# Shaping a nanobody against an OmpA family protein

The target is an OmpA family protein from Pseudoxanthomonas, possibly a single domain of it.

Target sequence: MAAADVVDGRSARILFDSGSAVVPADTSARLSGVLGTLSADPGKRVRVSGFHDASGDAAANEALAKQRAEAIQQWLVVNGVAADRITLDKPAQTTGSGDADEARRVDVLVE

Starting nanobody: EVQLVESGGGLVQPGGSLRLSCAASGFTFSYFAMSWVRQAPGKGLEWVATINLNGGLTYYVDSVKGRFTISRDNAKKSLYLQMNSLRAEDTAVYYCARTSFVMINGKFGPLFDHRGQGTLVTVSS

Modelled complex:
Amino acid sequence: MAAADVVDGRSARILFDSGSAVVPADTSARLSGVLGTLSADPGKRVRVSGFHDASGDAAANEALAKQRAEAIQQWLVVNGVAADRITLDKPAQTTGSGDADEARRVDVLVE
Amino acid sequence: EVQLVESGGGLVQPGGSLRLSCAASGFTFSYFAMSWVRQAPGKGLEWVATINLNGGLTYYVDSVKGRFTISRDNAKKSLYLQMNSLRAEDTAVYYCARTSFVMINGKFGPLFDHRGQGTLVTVSS
């Protein structure tokens, strides 16, 4: 766990509804620290990783995880983050940790 | 409860101007992108313009670029549309819309999860 992220400047988790890649209503609140850090430090980049819960078809779930990451990538772009500062990262395992609510997420990390 | 109330519509001659306002309540206004959408008689909804959370980035449908300006005042929880050089084809009911975003089939686009009751703009000689 990135302990420096306690001040909300380095990381965030965006929790998605079942089967959905709709950007959640609380996204701006959850990403406000990340946006601030990226605005303050033009040399910083952001890594975006998408996940799904353990249920359902594996190929469909991997596509959903990718769609979630892409939705957050594009959300960052429309809120002023240059596209070349954003890396979509495919985790080795796209099934998220925790219960189903926590597994359905996008992790955002400033590097 | 999310509420959006539009005002400022009316009858105007071609080439004229109007300024639309939208008062928002029931949510944290500064956390959402906002849009204007319109519906001409007998047609579906058409997206007109979108503004991001802090007002720094704006987007317009091609037919209104250079004529319309979307703006917001987060302290007043208000959204505006300044419409200049109005044309007959701008006649529509204009709606203020709270904007979410979604990725569907590789396309990123807006969803309008709440809108007001609209304000009528009529452009006629």
């Amino acid at each position: 766990m990135a302990a420096a992220d306690v001040v909300d400047g380095r990381s965030a988790r965006i929790l998605f509804d079942s089967g959905s890649a709709v950007v959640p209503a609380d996204t701006s609140a959850r990403l406000s620290g990340v946006l601030g850090t990226l605005s303050a430090d033009p040399g910083k980049r952001v890594r975006v990783s998408g996940f799904h819960d353990a249920s359902g078809d594996a190929a469909a779930n991997e596509a959903l995880a990718k769609q979630r990451a892409e939705a957050i990538q594009q959300w960052l772009v429309v809120n002023g983050v240059a596209a070349d500062r954003i890396t979509l990262d495919k985790p080795a395992q796209t099934t998220g940790s925790g219960d189903a609510d926590e597994a359905r997420r996008v992790d955002v990390l400033v590097e | 409860e999310v509420q959006l109330v539009e005002s400022g519509g009316g009858l105007v001659q071609p080439g004229g101007s109007l300024r639309l306002s939208c008062a928002a309540s029931g949510f944290t206004f500064s956390y959402f992108a906002m849009s204007w959408v319109r519906q001409a008689p007998g047609k579906g909804l058409e997206w007109v313009a979108t503004i991001n959370l802090n007002g720094g980035l704006t987007y317009y449908v091609d037919s209104v670029k250079g004529r319309f300006t979307i703006s917001r005042d987060n302290a007043k929880k208000s959204l505006y549309l300044q419409m200049n050089s109005l044309r007959a084809e701008d006649t529509a009911v204009y709606y203020c819309a709270r904007t979410s975003f979604v990725m569907i089939n590789g396309k990123f686009g807006p969803l309008f999860d709440h809108r007001g009751q609209g304000t009528l703009v009529t452009v006629s000689s």

The site combines a target loop at A21–A25 with helical residues S28, A29 and the face running from Q67 to N79. Numbering is sequential along each chain, not by an antibody scheme. All structures and outcomes here come from computation, not experiment.

Each variant is compared with the reference, the best binder so far.

## 1. L53G

Q: What happens when L53G removes a CDR2 side chain?

A: Predicted affinity is lower. Leucine rests against target W75 and N79, packing that glycine cannot supply, and the variant has no reliable placement. Leucine stays.

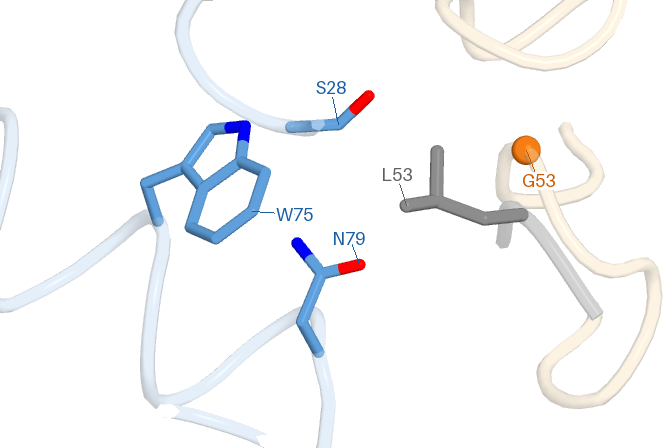
L53G (old side chain gray, new orange) near target S28, W75 and N79 (blue). These views use one predicted model apiece and draw its polar contacts as dashes; the text goes by what most predictions agree on, which may be fewer bonds.

## 2. L57K/N105G

Q: How does L57K/N105G, in CDR2 and CDR3, fare?

A: It brings a predicted gain and becomes the reference. Binder L57 only grazes target V77–G80, whereas K57 hydrogen-bonds to the V77 backbone, a suitable partner for lysine's amine. Binder G105 brushes target Q67, where N105 has no stable contact, and binder Y31 adds packing against target S28. Neither substitution can be credited alone.

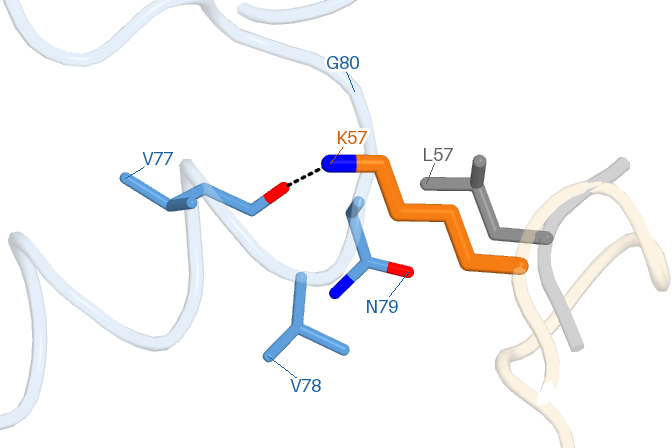
L57K beside target V77, V78, N79 and G80.

## 3. F108L

Q: What does F108L do in CDR3?

A: It is predicted to weaken binding greatly. The phenyl ring spans A71, Q74, W75 and V78 on the target helix. Leucine is also hydrophobic but probably covers too little of this patch, and the binding mode becomes uncertain.

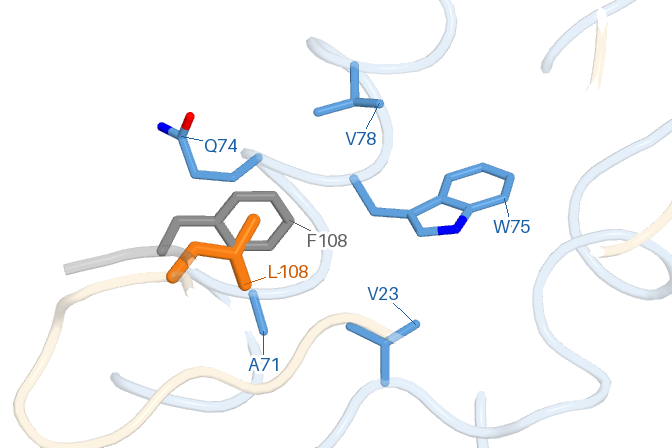
F108L overlaid on the reference pose, with target A71, Q74, W75 and V78.

## 4. L53G

Q: What does L53G do with L57K/N105G present?

A: The predicted loss is large. With leucine's packing against target W75 and N79 removed, no convincing complex emerges. The carried substitutions apparently cannot compensate.

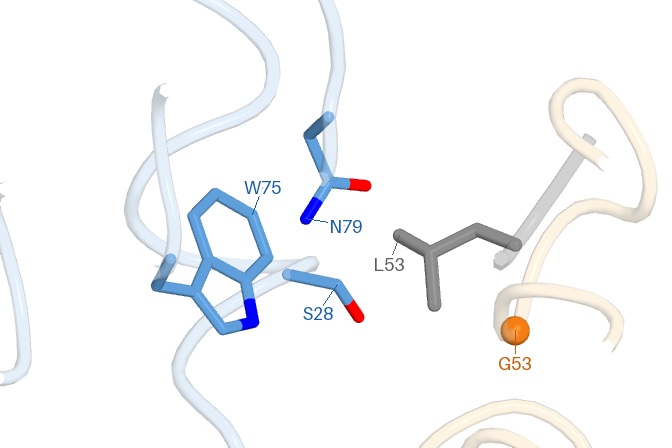
L53G beside target S28, W75 and N79.

## 5. G109R

Q: What follows when G109R adds a charge to CDR3?

A: Predicted affinity is higher, making this the reference. Neither glycine nor arginine touches the target consistently, but binder S100 gains a hydrogen bond to the target V23 backbone. Replacing flexible glycine may act indirectly, by adjusting the loop's shape.

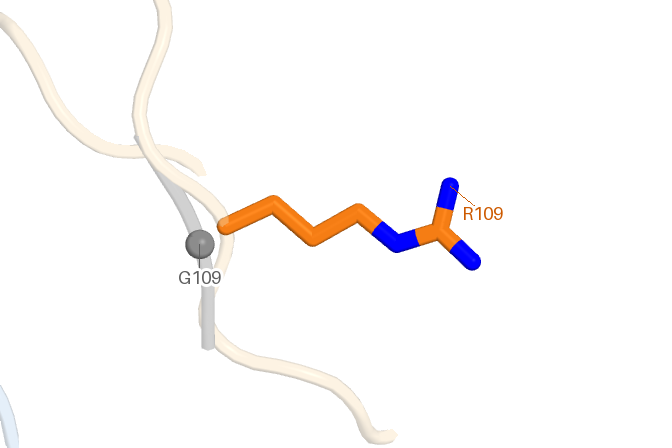
G109R, with no target residue near enough to draw.

## 6. L53N

Q: How does L53N, polar but similar in size, compare?

A: The predicted effect is strongly negative. Leucine's fit against target W75 and N79 gives way to an uncertain placement. Together with glycine, this suggests that the position needs nonpolar surface as well as bulk.

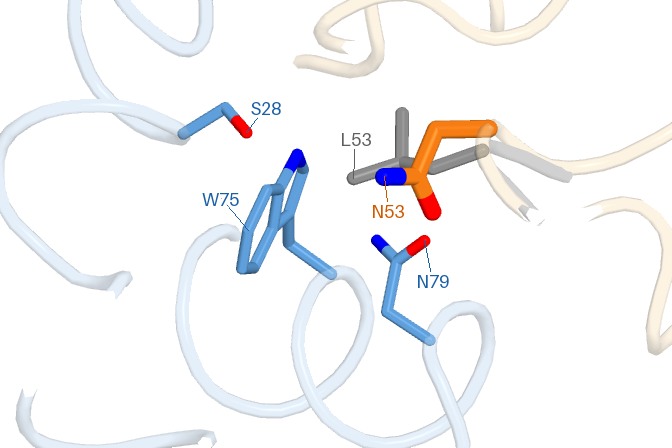
L53N overlaid on the reference pose, near target S28, W75 and N79.

## 7. F108R

Q: What if F108R puts arginine against the target helix?

A: Predicted affinity is far lower, and the binder cannot be reliably positioned. A charge probably suits the largely nonpolar patch around target A71, W75 and V78 much less than the ring does.

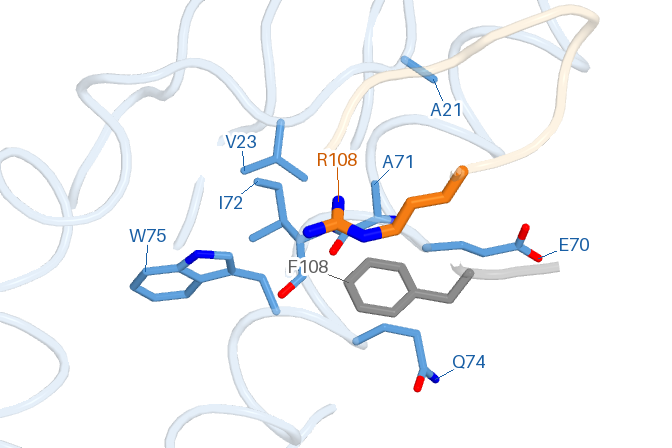
F108R superimposed on the reference pose, near target E70, A71, Q74 and W75.

## 8. M103V

Q: How does M103V in CDR3 affect binding?

A: It causes a large predicted loss. Methionine lies along target Q67, E70, A71 and Q74. Short, branched valine presumably lacks that reach, and no dependable arrangement is found.

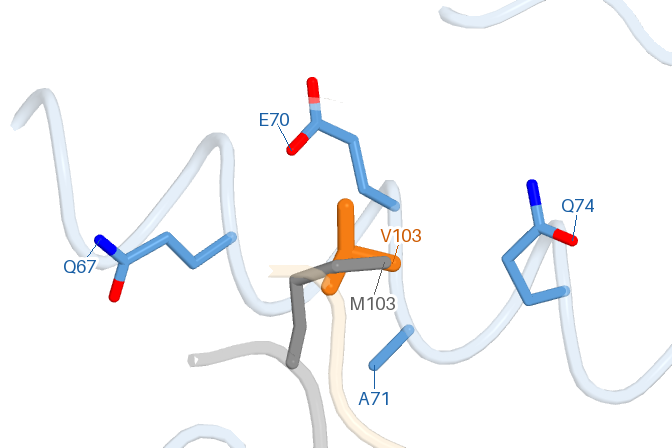
M103V beside target Q67, E70, A71 and Q74.

## 9. F108L

Q: How does F108L fare now that its neighbour is R109?

A: Again, it is predicted to weaken binding sharply. Without the ring across target A71, Q74, W75 and V78, the complex is poorly defined in this background too.

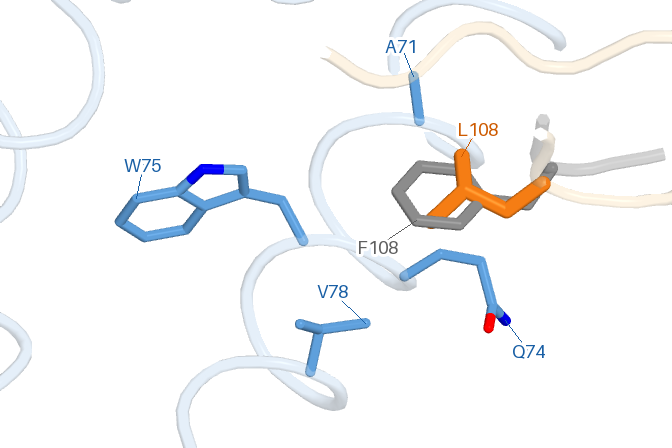
F108L on the reference pose, facing target A71, Q74, W75 and V78.

## 10. S100G/I104S

Q: What comes of shrinking CDR3 side chains with S100G/I104S?

A: The pair is predicted to strengthen binding and is carried forward. Binder position 100 gives up its hydrogen bond to target V23, and position 104 has no lasting contact before or after. However, binder M103 gains a backbone-to-backbone hydrogen bond with target A21. The loop may settle better, though either substitution could be responsible.

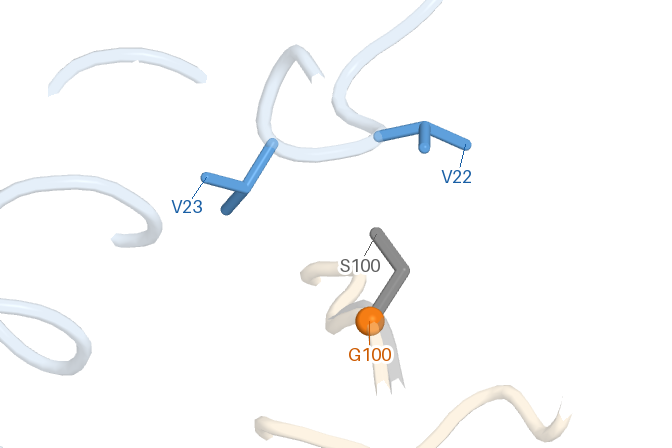
S100G beside target V22 and V23.

## 11. V102W/F108T

Q: What does redistributing CDR3 bulk with V102W/F108T do?

A: Predicted affinity is much lower, with no clear binding mode. In the reference, valine meets target V22 and phenylalanine covers the helix. Losing the phenyl ring could explain the result, so tryptophan's own effect is unknown.

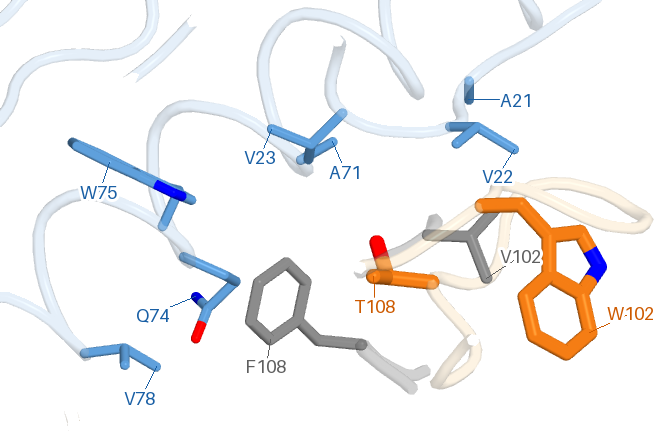
V102W/F108T overlaid on the reference pose, near target V22, A71, W75 and V78.

## 12. Y59G/F101S

Q: How does Y59G/F101S, removing rings from CDR2 and CDR3, perform?

A: The predicted loss is large, and placement becomes doubtful. Binder Y59 merely skims target V78, while binder F101 packs against target V23 and pairs with its backbone. Serine could keep that pairing but offers little packing, making F101S the likelier, though unproven, cause.

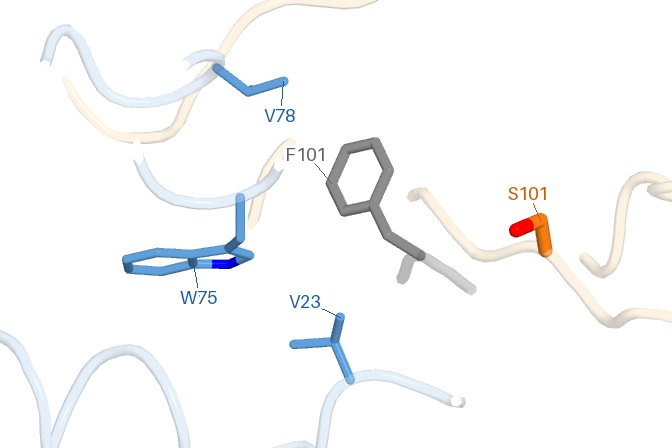
F101S on the reference pose, near target V23, W75 and V78.

## 13. Y31F/V102Y

Q: What results from Y31F/V102Y, in CDR1 and CDR3?

A: The predicted effect is negative. Binder F31 still lies against target S28 and A29, and binder Y102 against target V22. Yet the hydrogen bond from the binder's position 31 backbone to S28 disappears, as do binder F101's packing with target V23 and binder M103's bond to target A21. This suggests a shift in how the loops sit.

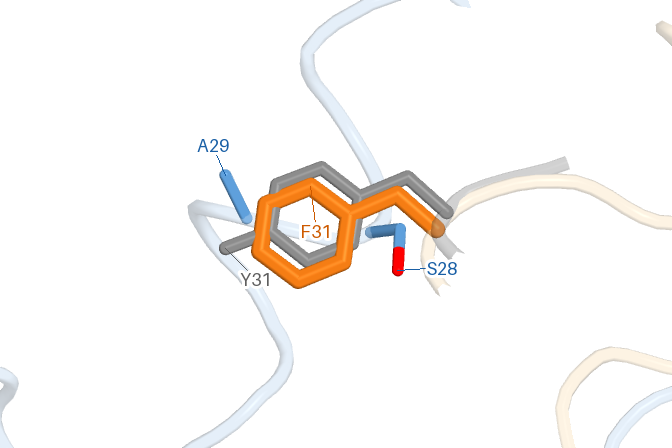
Y31F beside target S28 and A29.

## 14. M103F/F108L

Q: What if M103F/F108L moves the phenyl ring within CDR3?

A: Predicted affinity is far lower. Binder F103 keeps methionine's helix contacts but loses the bond to target A21. Binder L108 touches target A71 and Q74, its backbone hydrogen-bonding to the latter, but misses W75 and V78. Binder L53 also loses a backbone hydrogen bond to target N79. A ring at 103 apparently cannot replace one at 108.

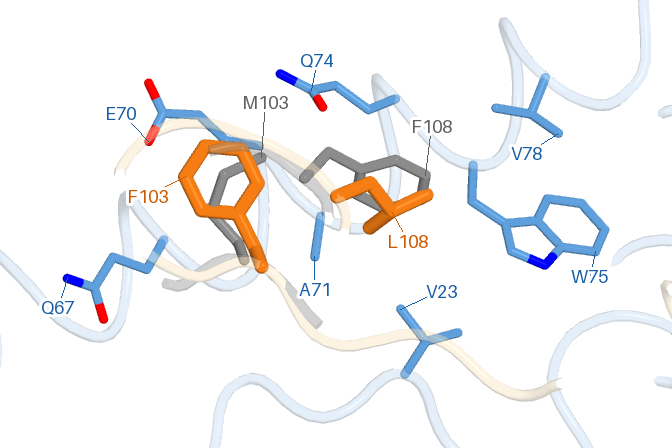
M103F/F108L along target Q67, E70, A71, Q74, W75 and V78.

## 15. L53F/F108Y

Q: How do the larger side chains of L53F/F108Y fare?

A: They are predicted to weaken binding greatly, leaving no trustworthy placement. Phenylalanine may crowd leucine's spot at target W75 and N79, or tyrosine's hydroxyl may fit the helix patch poorly. The pair does not separate these possibilities.

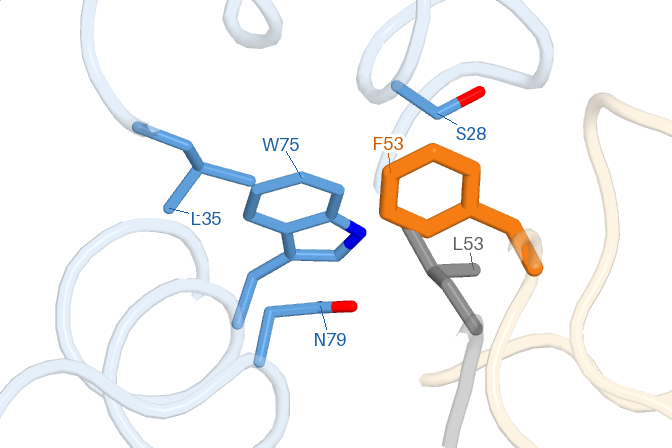
L53F near target S28, L35, W75 and N79.

## 16. N52L/L53W

Q: What does N52L/L53W do in CDR2?

A: It gives a large predicted loss and an uncertain complex. Binder N52 rests on target V78 and hydrogen-bonds to its backbone, a bond leucine's side chain cannot make. Tryptophan may also be too bulky beside target W75 and N79.

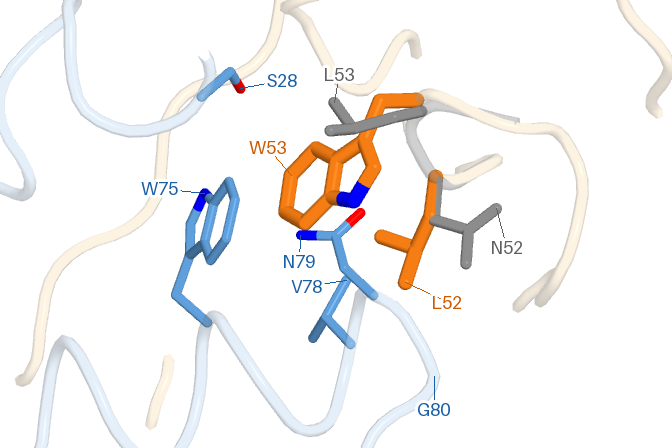
N52L/L53W superimposed on the reference pose, near target W75, V78 and N79.

## 17. L111E

Q: How does an acidic substitution in CDR3, L111E, compare?

A: Its predicted effect is strongly negative, with no settled binding mode. Leucine lies against target V22, where glutamate would probably have to shed water without gaining a polar partner.

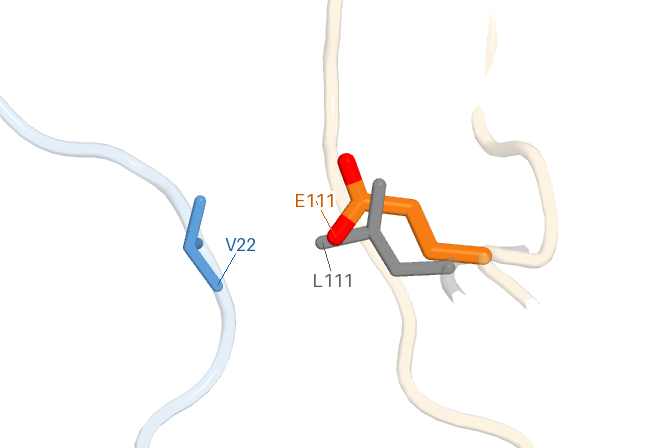
L111E beside target V22.

## 18. F108W

Q: What happens when F108W enlarges the aromatic ring?

A: Predicted affinity is much lower, and the binder's position is unclear. Phenylalanine fits among target A71, Q74, W75 and V78, where tryptophan may be too large. Aromatic character alone seems insufficient.

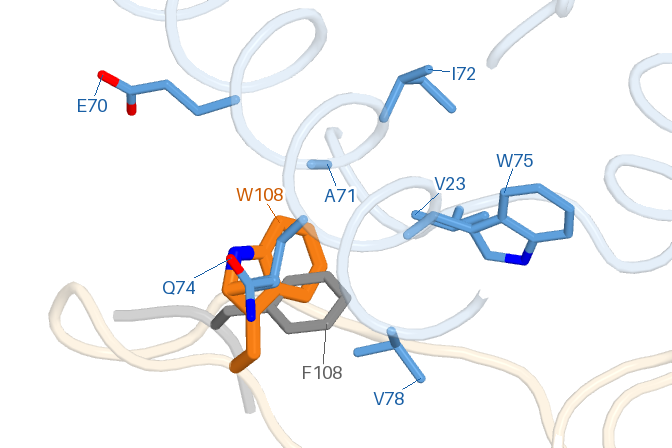
F108W among target V23, A71, Q74, W75 and V78.

## 19. Y31T/F101L

Q: What follows from Y31T/F101L, which trades rings for branched side chains?

A: The predicted loss is large, with no reliable complex. In the reference, binder Y31 covers target S28 and A29, and binder F101 covers target V23. Smaller side chains may pack less well at either place.

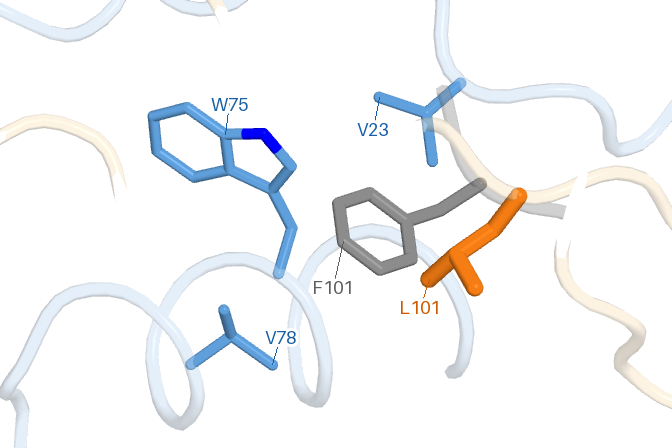
F101L overlaid on the reference pose, near target V23, W75 and V78.

## What this target wants

The best design is variant 10, carrying L57K/S100G/I104S/N105G/G109R. Its predicted affinity is far higher than the starting nanobody's, and its interface is modelled with moderate confidence.

Final sequence: EVQLVESGGGLVQPGGSLRLSCAASGFTFSYFAMSWVRQAPGKGLEWVATINLNGGKTYYVDSVKGRFTISRDNAKKSLYLQMNSLRAEDTAVYYCARTGFVMSGGKFRPLFDHRGQGTLVTVSS

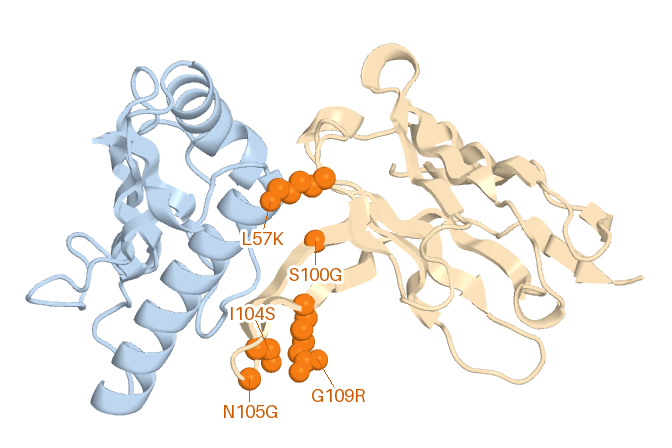
The final complex, with the target pale blue, the binder pale orange and side chains changed from the start as orange spheres.

Against the target helix, the predictions favor closely fitted hydrophobic binder residues: phenylalanine at 108, leucine at 53 and long, flexible methionine at 103. Polar binder residues N52 and K57 reach the target backbone at V78 and V77.

Along the target loop, the favored design places nonpolar V102 and L111 against target V22 and aromatic F101 against target V23, with backbone pairing from binder positions 101 and 103. Binder rings Y31 and F32 cover target S28, A29 and A25.

The predictions argue against resizing binder position 108, making 53 tiny or polar, shortening 103, or putting charge at 108 or 111. They favor preserving this core and varying the positions around it, where each predicted gain comes with a new hydrogen bond to the target backbone.